The target is a flavin reductase-like domain-containing protein from Pseudonocardiaceae, and the binder is a helical miniprotein of 74 residues.

Target sequence: MDRTGERFRRTASRFPTGVTVLSTVVDGQPHGMTVNAFTSVSVDPLMILVSVNHDSRTYRHISSSAVFAVTMLSAGQEGVARAFADPKRPSGARSFVDIPWRAAPYTGCPILPEGVGYFDCVLDRIHPVGDHAVLIGAVRAFDVLTGRPPLLFLHSEFTEPGRPSPKGKQR

Starting binder: MSSSFSSSALEEYLSALRSGDPSAFASFLSRNPEALDEYMAIAREVRKEFGLDPDDFEEIKRLAGERLAERMAQ

Predicted structure:
């Protein structure tokens, strides 16, 4: 690993993100991977984006299936995030063993109901960018899931939101 | 012609297929829900018909994309 790549990753890790599972369905079989490069894009029409390594199996399945979902993970789902980040994870349904999921309402893509929210998407665009692809999703269904705190990623570590600031000089 | 798709929709789709541009292909399906539904059904059919592995995603996409064009043309 070269020193420029290490410096880049270390610098990027200073920006906190949420953590998601990006998922799709192929012939009834679920596929997923952990992604922290997610953002909402547009409210008219409803669009989101994710950035994924274009060599990943999940990206390649999405390029074929034309559908995907994003589940934003909750603080208690660090184990789920690690499991779907593992490049040696089993294929398909075996990667979801012991991980509760249900079919998203429009596409059937797996969503993880213990998360904080989901977006159910039809693939709208793919933009290759270096070693990654930016996927634009046209949102067909979405909702809040649990009221639990979100899982965060900061300094390349999983964490959760801090406590609210104390009221200062007011009563 | 029993297709619900216009000839301009078919022409646009064929252009997207020939371009090899994944955004053009995805955008067409995104804007045409009936085409997306048909494509997904065809993808299931071609996997079974040709005995393709789950990881044969490029071949599945190619075969399903071509067959969708045939169905749109009727």
């Amino acid at each position: 690993m070269d020193r420029t790549g290490e410096r880049f990753r270390r610098t990027a890790s200073r920006f906190p993100t949420g953590v998601t599972v990006l998922s799709t369905v192929v012939d009834g079989q679920p596929h997923g991977m952990t992604v922290n490069a997610f953002t909402s894009v547009s409210v008219d029409p409803l669009m989101i984006l994710v950035s994924v390594n274009h060599d990943s199996r999940t990206y390649r399945h999405i390029s074929s299936s034309a559908v995907f979902a994003v589940t934003m993970l909750s603080a208690g789902q660090e184990g789920v995030a690690r499991a779907f980040a593992d490049p040696k994870r089993p294929s398909g349904a075996r990667s979801f063993v012991d991980i509760p999921w249900r079919a998203a309402p429009y596409t059937g893509c797996p969503i993880l109901p213990e998360g904080v929210g989901y977006f159910d998407c039809v693939l709208d665009r793919i933009h290759p960018v270096g070693d990654h692809a930016v996927l634009i999703g046209a949102v067909r269904a979405f909702d809040v899931l649990t009221g639990r705190p979100p899982l965060l990623f900061l300094h390349s570590e999983f964490t959760e939101p801090g406590r609210p600031s104390p009221k200062g000089k007011q009563r | 012609m029993s297709s619900s798709f216009s000839s301009s929709a078919l022409e646009e789709y064929l252009s997207a297929l020939r371009s090899g541009d994944p955004s053009a292909f995805a955008s067409f399906l995104s804007r045409n829900p009936e085409a997306l539904d048909e494509y997904m059904a065809i993808a299931r059919e071609v996997r079974k018909e040709f005995g393709l592995d789950p990881d044969d995603f490029e071949e599945i996409k190619r075969l399903a994309g071509e067959r969708l064009a045939e169905r749109m043309a009727q």

The site combines a strand running from Val122 to Ile126, a helix bearing Arg60, His61 and Ser63 to Ser65, and neighbours including Asp27 and Val67. At the start, the binder's second helix lay along the strand, while its third and fourth helices and the loop between them covered the rest. Every structure and change in binding described here was predicted, not measured.

## Variant 1: L36N and D55E

The predicted consequence of L36N with D55E was much weaker binding. Binder Leu36 had rested against target Val67 and Val122, and binder Asp55 had hydrogen-bonded to target His61. The variant found no reliable pose. A polar amide against the valines or a longer acid in the loop could have been responsible.

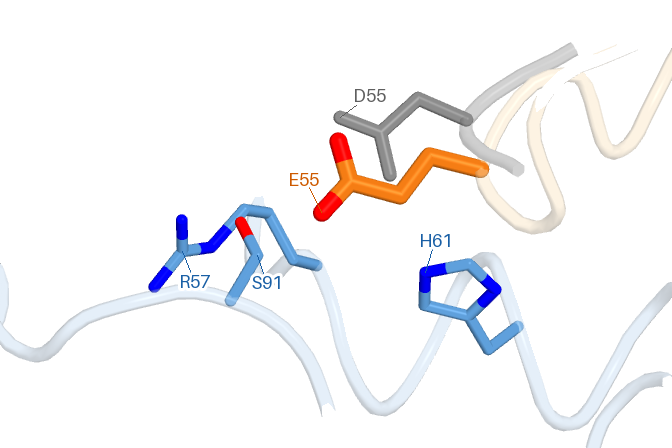
D55E laid onto the earlier pose near target Arg57, His61 and Ser91, with the old side chain gray, the new one orange and target residues blue. The close-ups each come from a single predicted structure, whose polar contacts are dashed; the discussion ignores those that don't recur across predictions.

## Variant 2: M40H

With M40H, modelled engagement of the target improved greatly. Binder Met40 had only grazed target Ser65, Val67 and Thr107. Histidine settled against Val67 and hydrogen-bonded to the Ser65 backbone, probably benefiting from a ring that is both flat and polar. Binder Arg44 lost its contact with target Asp27, but this became the running best.

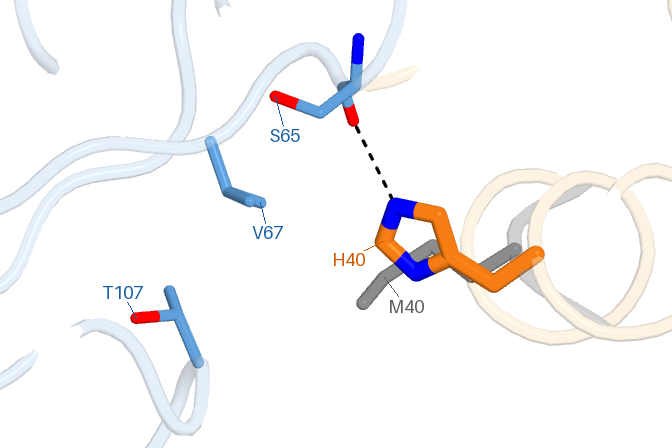
M40H with target Ser65, Val67 and Thr107.

## Variant 3: R44K

Introducing R44K left predicted binding about the same. Both basic side chains merely brushed target Asp27, so there seemed little to gain or lose. The edit was not kept.

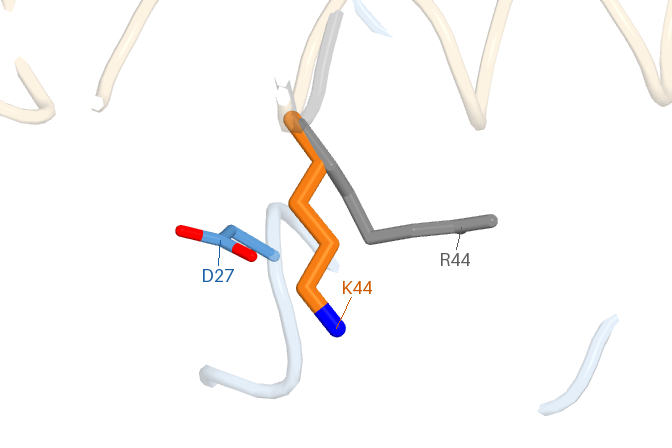
R44K with target Asp27.

## Variant 4: S27K and K61F

According to the model, S27K with K61F lowered affinity sharply. Binder Ser27 had made a backbone-to-backbone hydrogen bond with target Asp124; lysine lost it and brought positive charge near target Arg125. Binder Phe61 also gave up the contact Lys61 had made with target Ser64. Either edit could have outweighed the packing gained elsewhere.

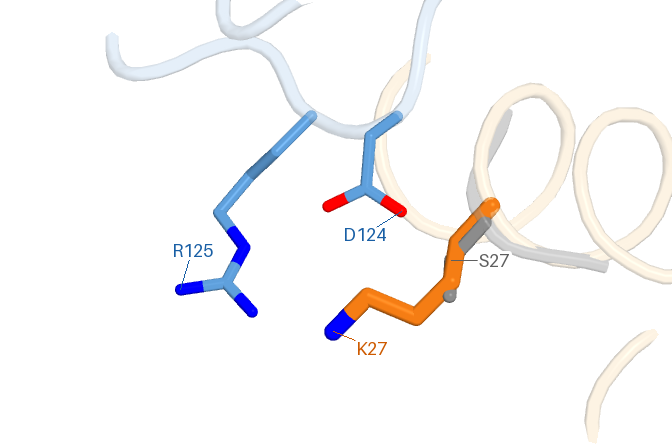
S27K with target Asp124 and Arg125.

## Variant 5: S23D and R47K

Putting S23D and R47K into the binder greatly reduced its computed affinity. Binder Ser23 had touched target Arg125 and hydrogen-bonded to the Ile126 backbone, while binder Arg47 had formed a salt bridge with target Asp27. No dependable pose remained, leaving the two edits' contributions unresolved.

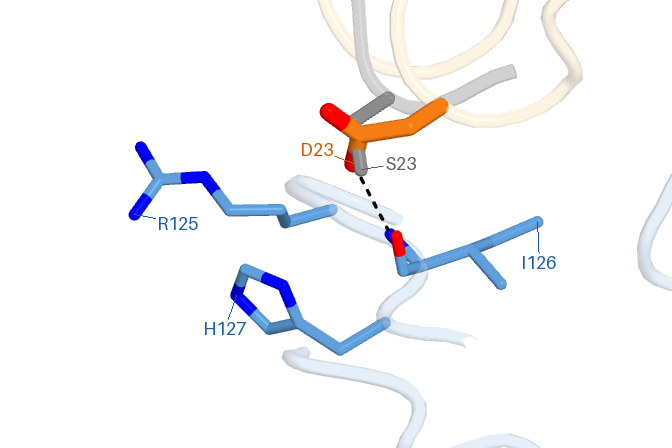
S23D with target Arg125, Ile126 and His127.

## Variant 6: F57A and K61R

When it came to F57A with K61R, predicted binding got better. Binder Phe57 had leaned on target Arg60 and His61, and alanine kept only the Arg60 contact. Binder Arg61 still touched target Ser64, as lysine had, but added hydrogen bonds to the side chain and backbone of Ser63, plausibly through its longer reach and extra donors. Binder Arg47 and Pro54 also met target Val26. Both edits were carried forward.

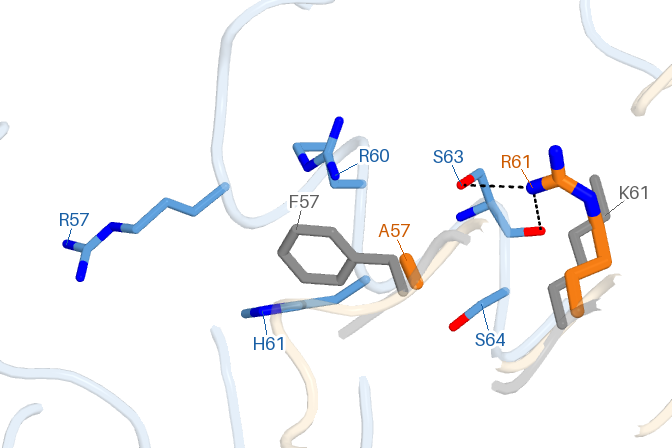
F57A and K61R with target Arg57, Arg60, His61, Ser63 and Ser64.

## Variant 7: L29T and R44N

L29T with R44N resulted in far weaker modelled binding. Binder residue 29 only skimmed target Ala66 before and after, and Asn44 actually sat closer against target Asp27. These local contacts did not explain the drop, although binder Arg61 lost its hydrogen bonds to target Ser63.

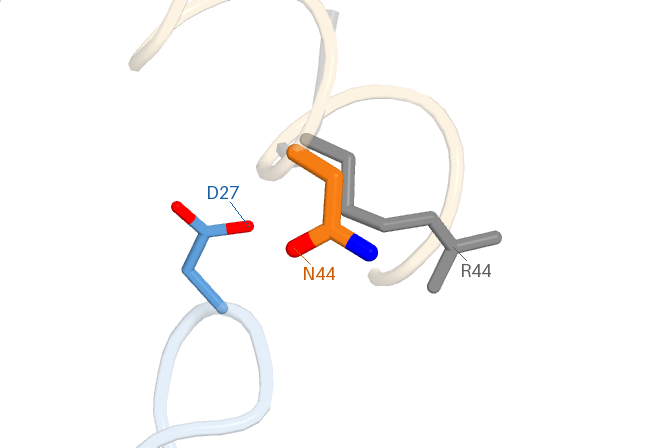
R44N with target Asp27.

## Variant 8: P22L and A43M

P22L with A43M improved predicted engagement. Binder Leu22 nestled against target Ile126, which proline had scarcely reached. Binder Met43 extended to target Ser64 and Ser65, where alanine had made no lasting contact. Both larger hydrophobic side chains apparently filled spare room, though neither was tested alone. Despite Arg47 leaving target Val26, this became the running best.

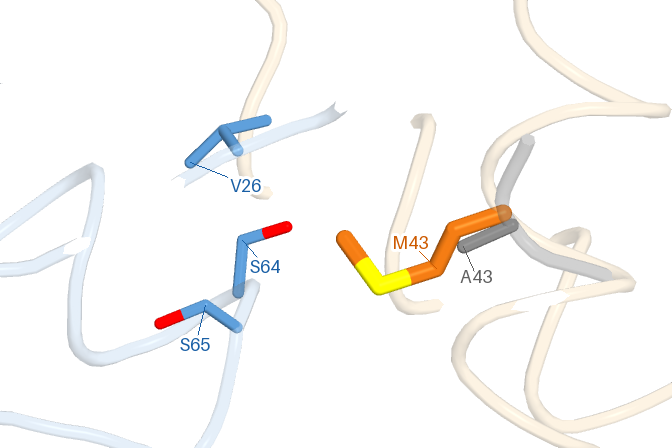
A43M with target Val26, Ser64 and Ser65.

## Variant 9: S23D and R44T

Introducing S23D and R44T lowered predicted binding steeply. The binder took a different pose, with its Asp23 salt-bridged to target Arg94 and its Thr44 off the target, where Arg44 had again been touching Asp27. The hydrogen bond from Ser23 to the target's Ile126 backbone was gone. Aspartate cannot normally donate such a bond, which may explain why both variants containing it fared poorly.

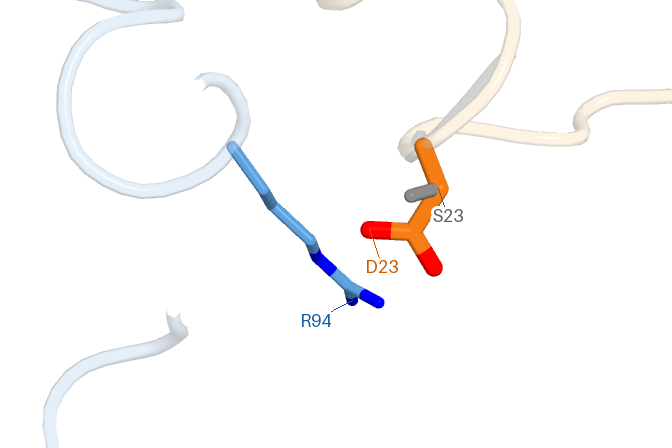
S23D with target Arg94, the old binder laid onto the new pose.

## Variant 10: A57T

In the model, A57T did not appreciably alter affinity. Threonine extended alanine's contact with target Arg60 to His61 and Ser64. Binder Arg61 gained contact with Ser64 but lost its bond to the Ser63 backbone, so the changes may have cancelled. Ala57 stayed.

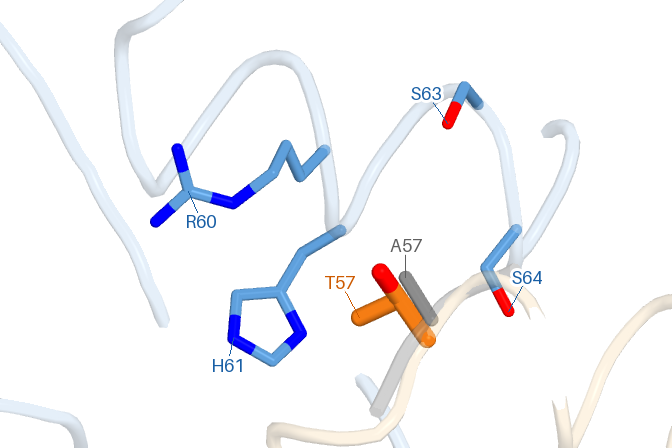
A57T with target Arg60, His61, Ser63 and Ser64.

## Variant 11: R61K

Putting R61K into the binder cut its predicted affinity heavily. Lysine rested against target Ser64 without arginine's hydrogen bonds to Ser63, and binder Ala57 came away from target Arg60. Since the charge was unchanged, this lone reversal suggested that arginine's reach and hydrogen bonding were what counted.

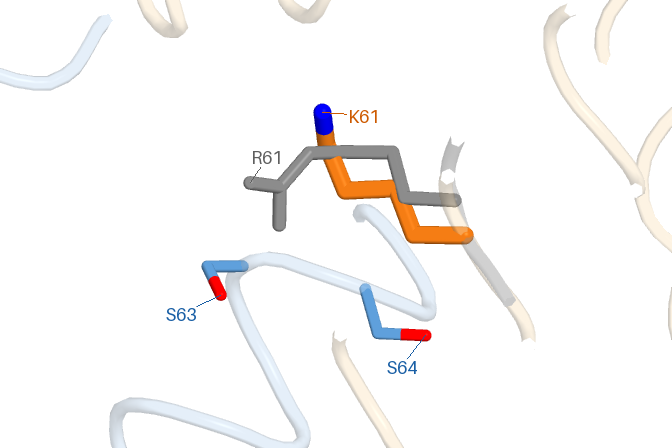
R61K with target Ser63 and Ser64.

## Variant 12: A26G and Y39T

As for A26G with Y39T, computed binding got far worse. Binder Ala26 had sat against target Leu123, and binder Tyr39 had hydrogen-bonded to the target's Ser64 backbone. No convincing pose emerged. Glycine removes a methyl group and loosens helices, while threonine lacks tyrosine's reach, so either could have contributed.

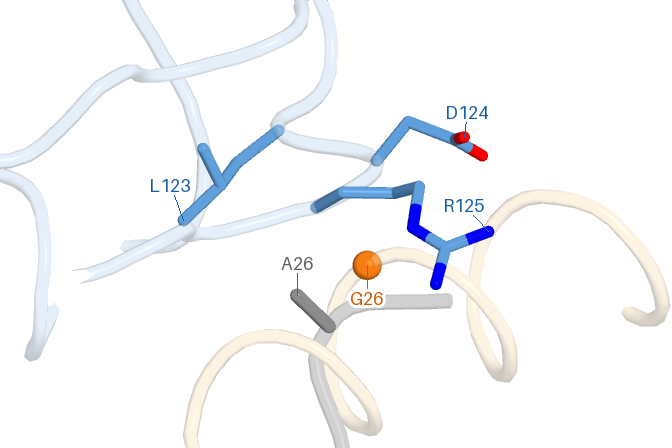
A26G laid onto the earlier pose, with target Leu123, Asp124 and Arg125.

## Variant 13: D55Q

The modelled consequence of D55Q was much weaker binding. Glutamine lost aspartate's hydrogen bond to target His61 and found no stable replacement. The pose shifted, and binder Arg47 no longer lay against target Asp27. The short carboxylate probably helped hold this loop in place.

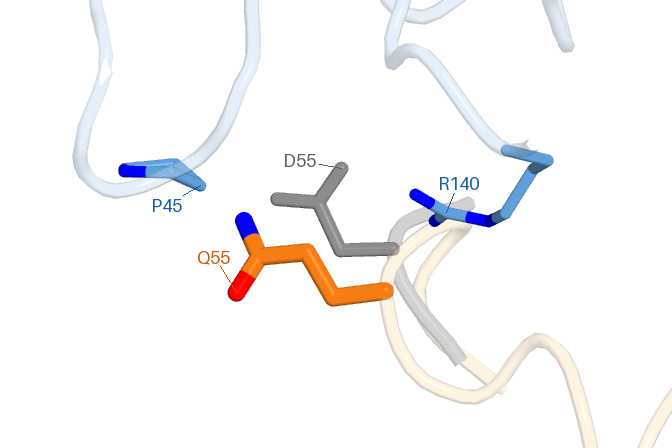
D55Q with target Pro45 and Arg140, the old binder laid onto the new pose.

## Variant 14: A26V and H40R

With A26V and H40R, predicted engagement was comparable to the running best. Binder Val26 reached beyond target Leu123 to Arg125 and Ile126. Binder Arg40 kept the Val67 contact but hydrogen-bonded to the backbone of target Thr107 instead of Ser65. Binder Arg61 gained contact with Ser64, yet it and Ser27 lost their bonds to the target backbone. Gains and losses seemed to balance, and neither edit was kept.

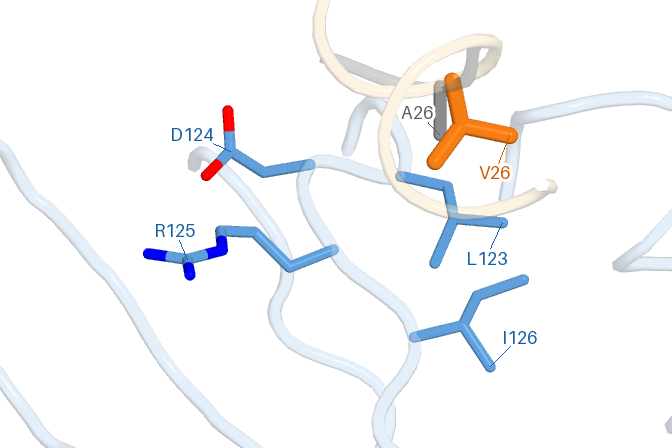
A26V with target Leu123, Asp124, Arg125 and Ile126.

## Variant 15: A26G and D55M

Introducing A26G and D55M lowered computed binding drastically, and the binder had no trustworthy pose. Glycine removed the methyl that met target Leu123, and methionine removed the carboxylate that bonded to target His61. Having already suffered from losing Asp55 alone, the design gave no separate verdict on glycine.

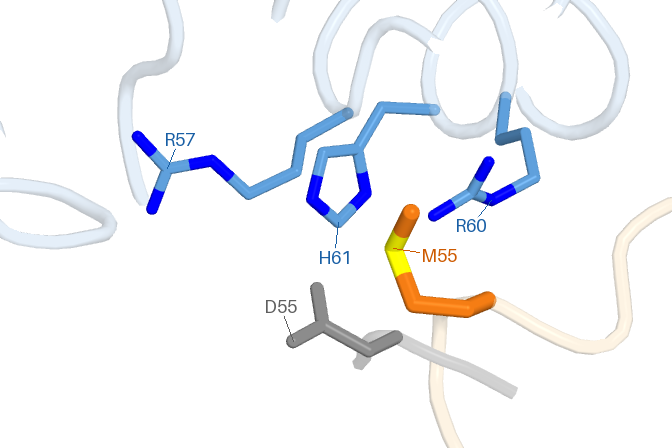
D55M with target Arg57, Arg60 and His61.

## Variant 16: H40T

The model indicated that H40T greatly lowered affinity. Binder His40 had bonded to the target's Ser65 backbone and covered Val67; with threonine, no credible pose survived. Methionine, histidine and arginine had all supported a pose here, suggesting that threonine was too short or that its branching suited the helix poorly.

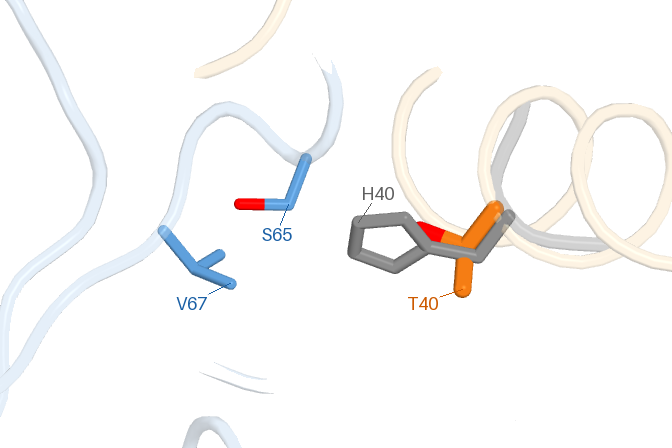
H40T laid onto the earlier pose, with target Ser65 and Val67.

## The resulting design

The best design was variant 8, carrying P22L, M40H, A43M, F57A and K61R. Its interface was confidently modelled, and its predicted binding was far better than the starting binder's.

Final binder: MSSSFSSSALEEYLSALRSGDLSAFASFLSRNPEALDEYHAIMREVRKEFGLDPDDAEEIRRLAGERLAERMAQ

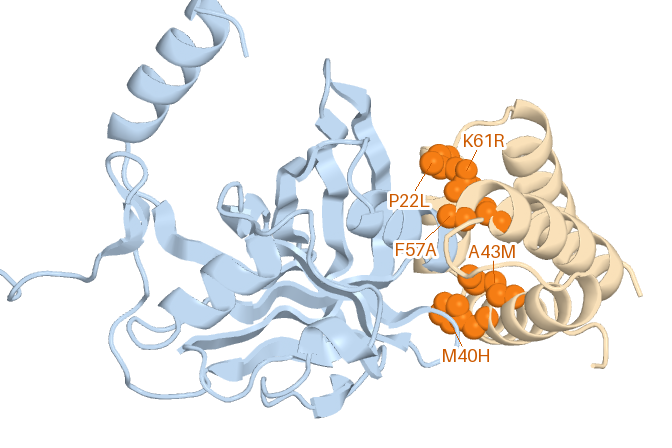
The whole final complex, with the target pale blue, the binder pale orange and side chains that differ from the start as orange spheres.

## What this target wants

The predictions favored polar side chains of the right reach around the target's helix. The clearest evidence was for binder His40 at Ser65 and Val67, Asp55 at His61, and Arg61 at Ser63. Binder Tyr39 bonded to the Ser64 backbone and Arg47 paired with Asp27, though neither was changed alone.

Along the target's strand, the favored design used binder Ser23, Ser27 and Ser30 for hydrogen bonding, and Leu22, Ala26 and Leu36 for hydrophobic contact, with Met43 adding packing at the target's helix. Binder position 57 accepted alanine or threonine, and position 44 arginine or lysine.

The models argued against threonine at binder position 40, lysine at 61 and replacing Asp55. On the weaker evidence of paired edits, they also discouraged aspartate at 23, glycine at 26, lysine at 27 near target Arg125, and a polar side chain at 36.